# Nanobody variants against a DUF3168 protein

A phenylalanine on a helical stretch was the landmark of this site, with the starting nanobody's side chains clustered around it. Beside it ran strands bearing a mix of hydrophobic and acidic residues. The target was a DUF3168 domain-containing protein from Bacteroides thetaiotaomicron.

Target sequence: MSHYEASKEIRGVLLDDASIMEAVGDNVFPLVADEGTEGDYITLQRDGFIQDTTKMGVARRDPYVYVCVVSADSQRSQDIAGLVVKALEGRYTDPEMEIRLEDDTEEYEAGKYIQVMKFLVRL

Starting nanobody: QLQLVESGGGLVQAGGSLRLSCTASGSTQDMGWFRQGPGKEREFVAVISHSGGTTYYVDSVKGRFTISRDNAKNTLYLQMNSLKSEDTAVYYCAAERITIEGFREYWGKGTRVTVSS

In silico complex, binder last:
């Protein structure tokens, strides 16, 4: 599975989750949020170094996907990040995969708190 | 703009050791080392995840080089043991940072390592 396919699968899981839908609605975007987005949102981004085989010259490996929760409120960003971990971690059968949180960090940019979660998708 | 400053390069005899450091001006996600030998293209050496739980090395340095990081100091390390003449290169620190607009890559200016026979 490529990182693009892994991102698509993760987005599908998030959009199907009732707690995520209640928290951010449809605000789950590839790369950047739609212009004019109001409220809290989630973005999905690829891992640049570990997944960039042309720069690293390494063999295939399981994809990593960054899931980023963006909110103007620090506690809110942390609460939504907890919902994301709960929604994503586990084993799946269609497709067969396992999703685990490998790293997380908090960043602050332009008045927004960003919970940056790095998920491993094992096939 | 995130800034990366390498240090620790120098002249060392084959079989010797050096430790490279790279200090970042702020937080980062993944960090790594790359190198460029004379007349060659820049090549991957090693990468480490933010937590340090995931590392990768180019085959030619496995068992000899160790990448590590100290996030409290925003500092990346490369311990280079059993150095060979083919390790002679300018070593570059690289870092990934996730922003609202996506990921960004940052590069240091490099530190020179010369391994003499």
């Amino acid at each position: 599975m490529s990182h693009y396919e892994a991102s698509k699968e993760i987005r599908g899981v998030l959009l199907d989750d009732a707690s995520i839908m209640e928290a951010v609605g449809d605000n789950v975007f590839p790369l950047v949020a739609d212009e004019g987005t109001e409220g809290d949102y989630i973005t999905l981004q690829r891992d640049g170094f570990i997944q960039d085989t042309t720069k690293m010259g390494v063999a295939r490996r399981d994809p990593y996907v960054y899931v980023c929760v963006v909110s103007a409120d620090s506690q809110r960003s942390q609460d939504i990040a907890g919902l994301v971990v709960k929604a994503l971690e586990g084993r799946y059968t269609d497709p067969e995969m396992e999703i685990r949180l490998e790293d997380d960090t908090e960043e602050y940019e332009a008045g927004k708190y960003i919970q940056v979660m790095k998920f491993l998708v094992r096939l | 703009q995130l800034q990366l400053v390498e240090s620790g390069g120098g002249l060392v005899q084959a079989g010797g050791s050096l430790r490279l450091s790279c200090t970042a001006s702020g937080s980062t996600q993944d960090m790594g080392w790359f190198r460029q030998g004379p007349g060659k293209e820049r090549e991957f050496v090693a990468v480490i995840s933010h937590s340090g739980g995931t590392t990768y090395y180019v085959d030619s340095v496995k068992g000899r080089f160790t990448i590590s990081r100290d996030n409290a100091k925003n500092t990346l390390y490369l311990q280079m043991n059993s150095l060979k003449s083919e390790d002679t290169a300018v070593y570059y620190c690289a870092a990934e940072r996730i922003t609202i607009e996506g990921f960004r890559e940052y590069w240091g200016k490099g530190t020179r390592v010369t391994v003499s026979s």

All structures were computed, so every effect on binding is a prediction, not a measurement. Residues are numbered sequentially along each chain, without an antibody scheme.

## The first binding loop and its base

Round 1 made T28N in the binder's first binding loop, CDR1, where Thr28 had no lasting contact with the target. Predicted affinity increased, and the change was kept. Asn28 only grazed target Glu107, but binder Ile98 gained packing on target Cys68, and binder Asp30 and Glu96 no longer lay near target Asp47. The benefit may have been indirect, through a small shift in fit.

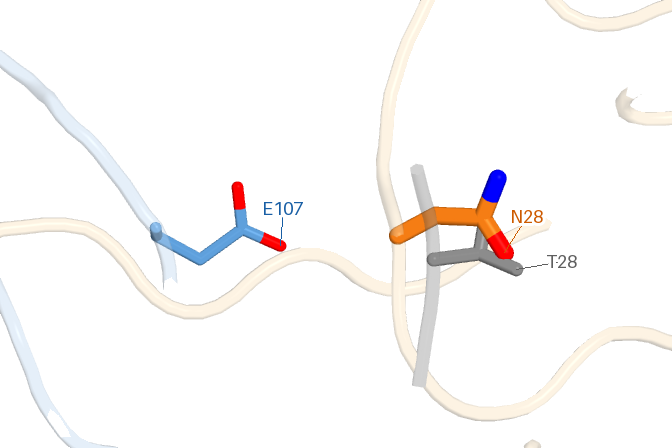
T28N is shown near target Glu107, with the old side chain gray, the new one orange and the target blue. The close-ups each come from a single predicted structure, whose polar contacts are dashed; the description keeps to bonds found in a majority of the models.

Round 2 tried G32N at the loop's base, where the glycine lightly touched target Phe49. By the model, this variant was less likely to bind than the best design so far, and it was dropped. Asn32 made no firmer contact, the Cys68 packing disappeared, and both binder acids again approached target Asp47. The added side chain may have disturbed how the binder sat.

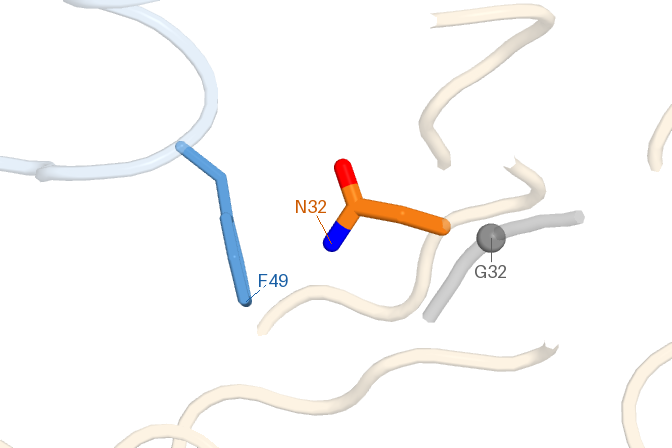
G32N is shown beside target Phe49.

## The edge of the third loop

Round 3 introduced F103L in CDR3, replacing a ring that lay against target Gln45, Asp47, Gly48 and Tyr66. The change was predicted to boost binding and was carried forward with T28N. Of those partners, Leu103 retained only Asp47, while binder Gln29 gained packing on target Tyr66. A smaller side chain may have let its neighbors settle, though the contacts offered no clear explanation.

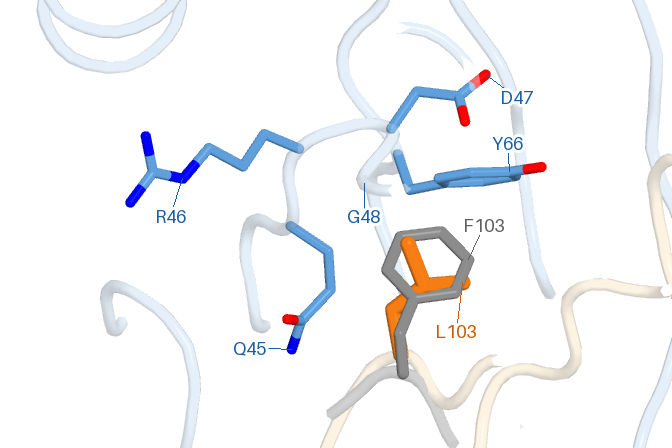
F103L is shown with target Gln45, Asp47, Gly48 and Tyr66.

## The acidic rim of the strands

Round 4 combined S27R+Y56H. Binder Ser27 had hydrogen-bonded to target Glu107, and binder Tyr56 to target Tyr64. The pair was expected to hurt and was not kept. Arg27 bonded instead to the backbone of target Glu106, and His56 merely brushed target Arg60. Either lost hydrogen bond could have been responsible.

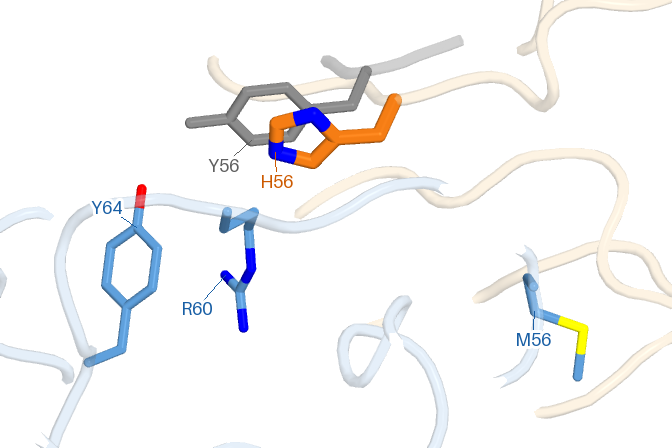
Y56H is shown with target Met56, Arg60 and Tyr64.

Round 5 tested I100Y in CDR3, where Ile100 rested against target Glu109 and Lys112 and made a backbone hydrogen bond to Glu109. Predicted affinity decreased sharply, so isoleucine stayed. Tyr100 preserved the Glu109 contacts but traded Lys112 for target Ala110. The broad ring probably fitted poorly where an aliphatic group could lie along the lysine's carbon chain.

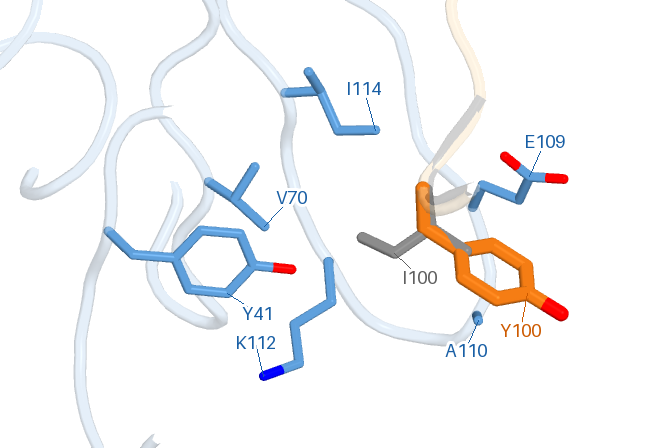
I100Y is shown among target Glu109, Ala110, Lys112 and Ile114.

Round 6, S27H+I100Q, replaced the serine bonded to target Glu107 and the isoleucine lying against target Glu109 and Lys112. The model rated this design much less likely to bind, and it was set aside. His27 scarcely reached target Glu106 and Glu107. Gln100 still touched Lys112 and added hydrogen bonds to target Tyr41 and the Glu109 backbone. These apparently could not offset the lost serine bond or the cost of shielding an amide from water, though the two changes were not separated.

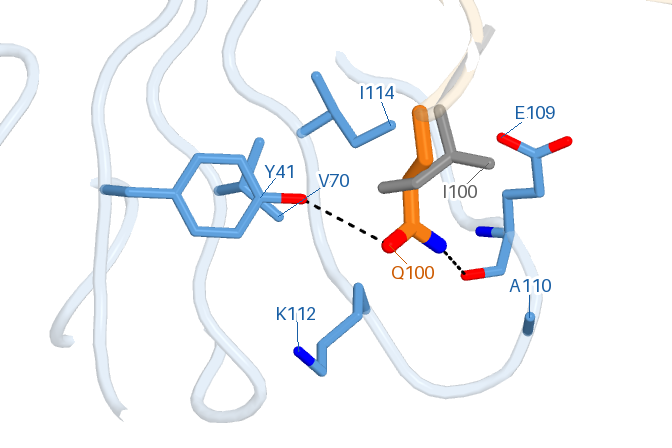
I100Q is shown with target Tyr41, Glu109 and Lys112.

## The first and second loops against the strands

Round 7 made Q29V. Binder Gln29 had stretched across target Tyr66 and Val116 and hydrogen-bonded to target Thr105 and Glu107. The change was predicted to diminish binding greatly and was rejected. Val29 held no consistent contact, presumably because it lacked both glutamine's reach and its hydrogen-bonding amide.

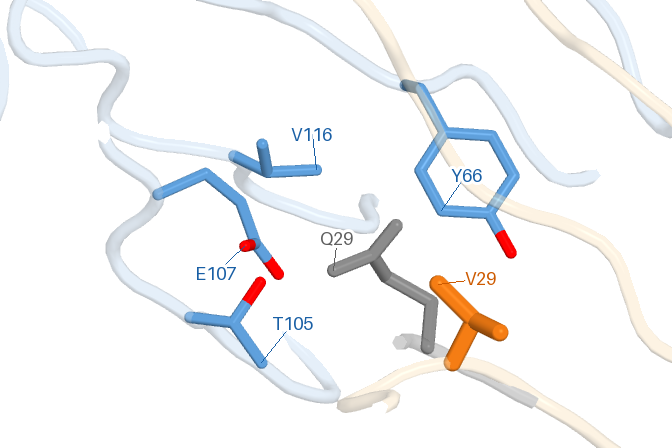
Q29V is shown with target Tyr66, Thr105, Glu107 and Val116.

Round 8 paired M31D+S49A. Binder Met31 had made glancing contact with target Phe49, as had binder Ser49 with target Asp103. Predicted affinity fell steeply, and neither change was retained. Asp31 skimmed target Ile50, and Ala49 had no stable partner. Binder Ser27 and Gln29 both lost their bonds to target Glu107, although binder Asn28 gained one. A charge in place of hydrophobic methionine may have rearranged CDR1, but S49A could also have contributed.

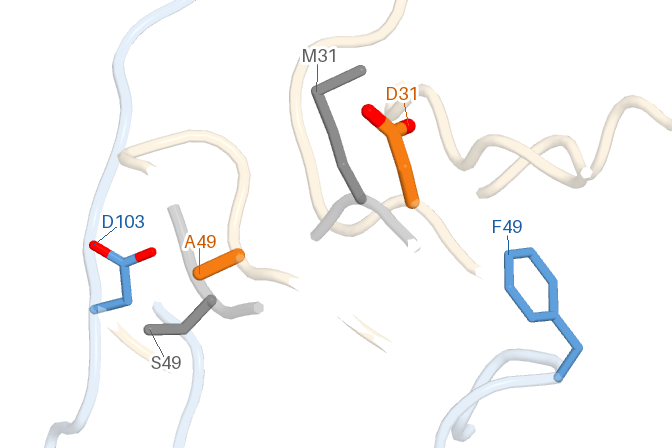
M31D+S49A is shown with target Phe49 and Asp103.

Round 9 brought in H50R+T99G. In CDR2, His50 had leaned on target Thr105, while binder Thr99 only just reached target Glu109 and Ile114. The combination was expected to hurt and went no further. Arg50 lay against target Asp103 and Thr105, Gly99 kept the faint contacts, and binder Arg97 gained a salt bridge to target Glu109. These contacts did not explain the decline.

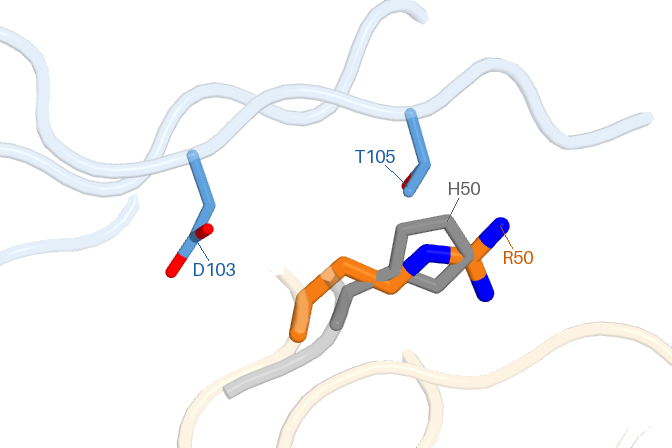
H50R is shown beside target Asp103 and Thr105.

Round 10 tested S27F alone, at the serine that hydrogen-bonded to target Glu107. A large decrease in predicted affinity followed, and serine remained. Phe27 found no regular partner, and new contacts by binder Glu96 and Ile100 did not compensate. This suggested that a small hydroxyl facing the glutamate mattered more than hydrophobic bulk.

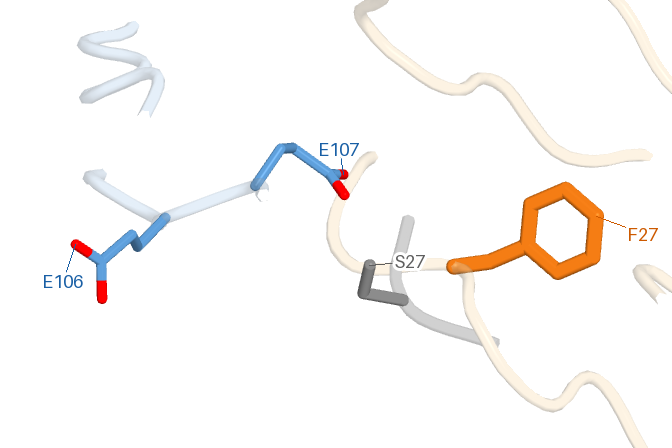
S27F is shown near target Glu106 and Glu107.

## The framework against the helical stretch

Round 11 placed V47P in the binder's framework, where valine sat against target Phe49 and Ile50. Predicted affinity was essentially unchanged, and the best design so far kept valine. Pro47 touched target Ile50 and Gln51 only lightly, while binder Tyr56 gained packing on target Val58. The valine's contacts thus seemed dispensable or readily offset.

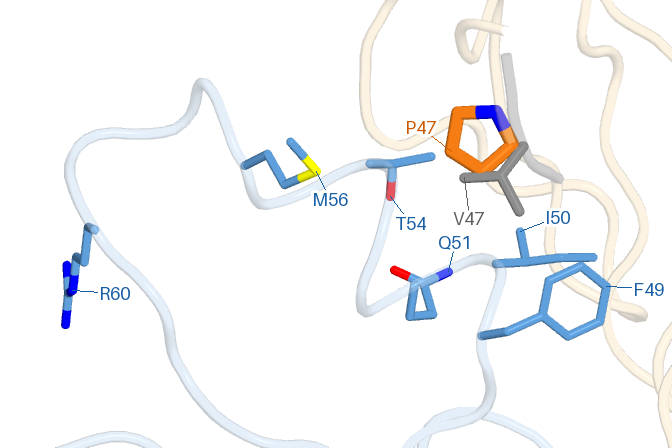
V47P is shown with target Phe49, Ile50 and Gln51.

## The third loop on the hydrophobic patch

Round 12 joined S27K+I98L. Binder Ser27 had bonded to target Glu107, and binder Ile98 had covered target Gln45, Tyr66, Cys68 and Val116. The pair was predicted to diminish binding strongly and was discarded. Leu98 kept the same partners, whereas Lys27 only grazed target Glu106 and Glu107 despite its complementary charge. Given S27F, the lost serine bond was the likelier cause, although leucine's shape could not be excluded.

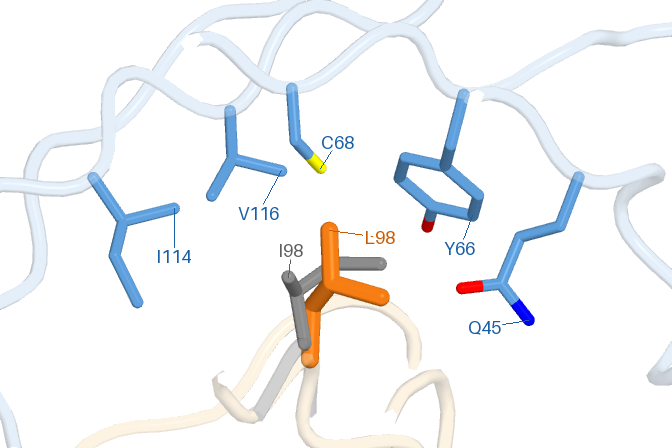
I98L is shown with target Gln45, Tyr66, Cys68 and Val116.

Round 13, H50R+I98V, altered the histidine on target Thr105 and the isoleucine on that same patch. The result was less likely to bind, by the model, and was not adopted. Arg50 again met target Asp103 and Thr105, but binder Ser51 lost its bonds to Asp103. The shorter Val98 reached only target Tyr66 and Val116. Thinner packing may have mattered, as may H50R, which was also present in round 9.

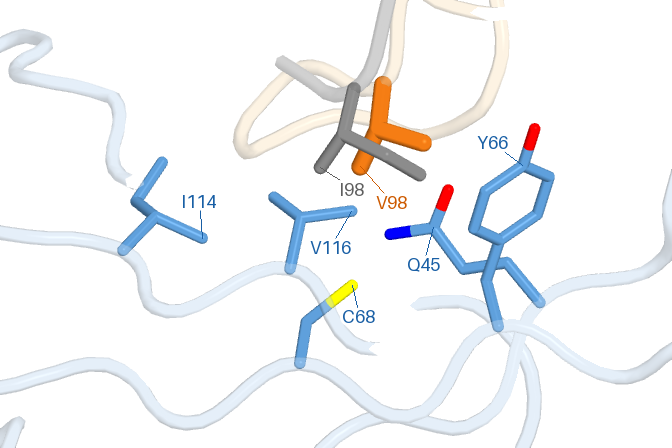
I98V is shown among target Gln45, Tyr66, Cys68 and Val116.

Round 14 made R97K+I100L. Binder Arg97 had formed a salt bridge with target Glu107, and binder Ile100 had engaged target Glu109 and Lys112. The pair was expected to help, and both changes entered the best design so far. Lys97 kept the salt bridge and also packed against Glu107, while Leu100 preserved the earlier contacts and reached target Ile114. Each added packing while conserving its chemistry, so either could have supplied the gain.

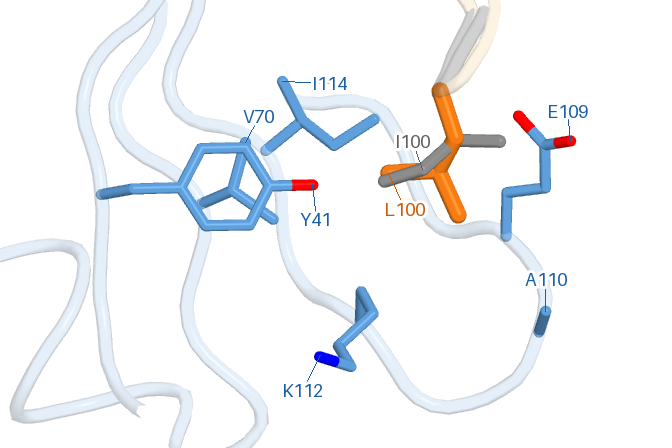
I100L is shown with target Glu109, Lys112 and Ile114.

Round 15 tried S27V+L100N, replacing the serine bonded to target Glu107 and the leucine against target Glu109, Lys112 and Ile114. Predicted affinity decreased greatly, and the pair was dropped. Val27 made no persistent contact, and Asn100 exchanged the leucine's contacts for a backbone hydrogen bond to target Tyr41. Binder Gln29 also lost its hold on target Glu107 and Val116, so both loops probably suffered.

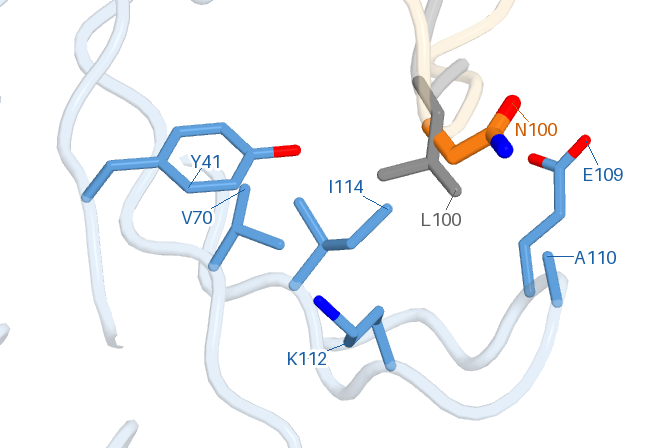
L100N is shown with target Tyr41, Glu109, Lys112 and Ile114.

Round 16 tested L100H alone, at the leucine nestled among target Glu109, Lys112 and Ile114. It was expected to hurt badly, and leucine stayed. His100 added a hydrogen bond to Glu109 but lost the packing on Lys112 and Ile114. As with tyrosine, a polar ring seemed a poor substitute for an aliphatic side chain.

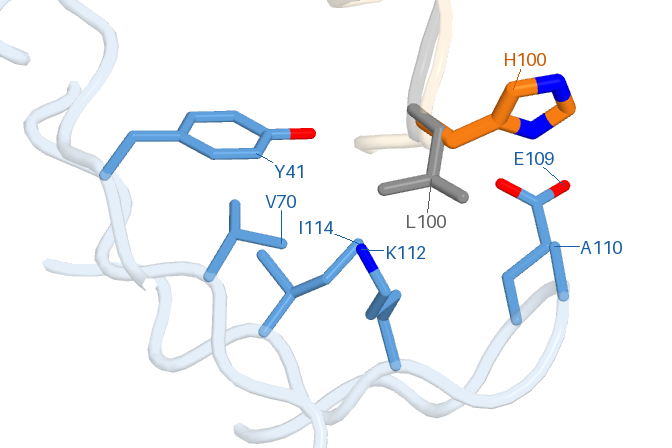
L100H is shown among target Glu109, Lys112 and Ile114.

## The interface as a whole

The best design overall came from round 14 and carried T28N+R97K+I100L+F103L. By the model, it was far more likely to bind than the start, and its interface was predicted with confidence.

Final nanobody: QLQLVESGGGLVQAGGSLRLSCTASGSNQDMGWFRQGPGKEREFVAVISHSGGTTYYVDSVKGRFTISRDNAKNTLYLQMNSLKSEDTAVYYCAAEKITLEGLREYWGKGTRVTVSS

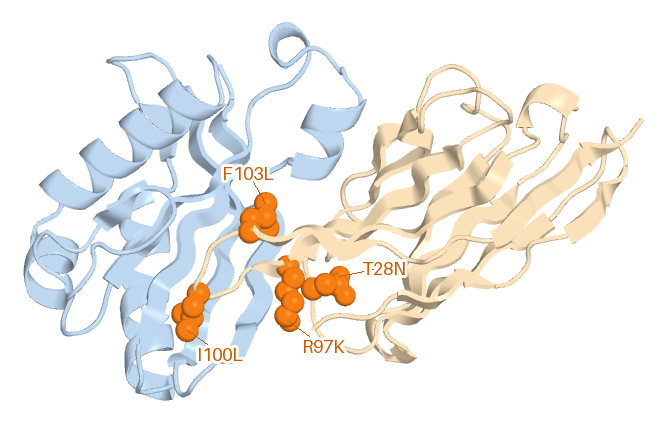
The final complex is shown with the target pale blue, the binder pale orange and the side chains that differ from the start as orange spheres.

The predictions favored polar contacts around target Glu107: a small hydroxyl at binder position 27, a long amide at 29 that also reached target Thr105, and a positive side chain at 97, where only arginine and lysine were compared. They also favored branched aliphatic residues in CDR3, with Ile98 over target Tyr66, Cys68 and Val116, and Leu100 against target Lys112 and Ile114. Binder Asn28 and Leu103 were preferred for less obvious reasons. Hydrophobic framework residues covered the target's helical stretch, where binder position 47 tolerated proline.

The clearest changes to avoid, by the model, were replacing binder Ser27, shortening Gln29 to valine, putting asparagine at 32, and placing a ring at 100. Amides at 100, M31D and H50R appeared only in unfavorable pairs and were less certain liabilities. Across the series, extra hydrogen bonds or salt bridges did not by themselves ensure higher predicted affinity.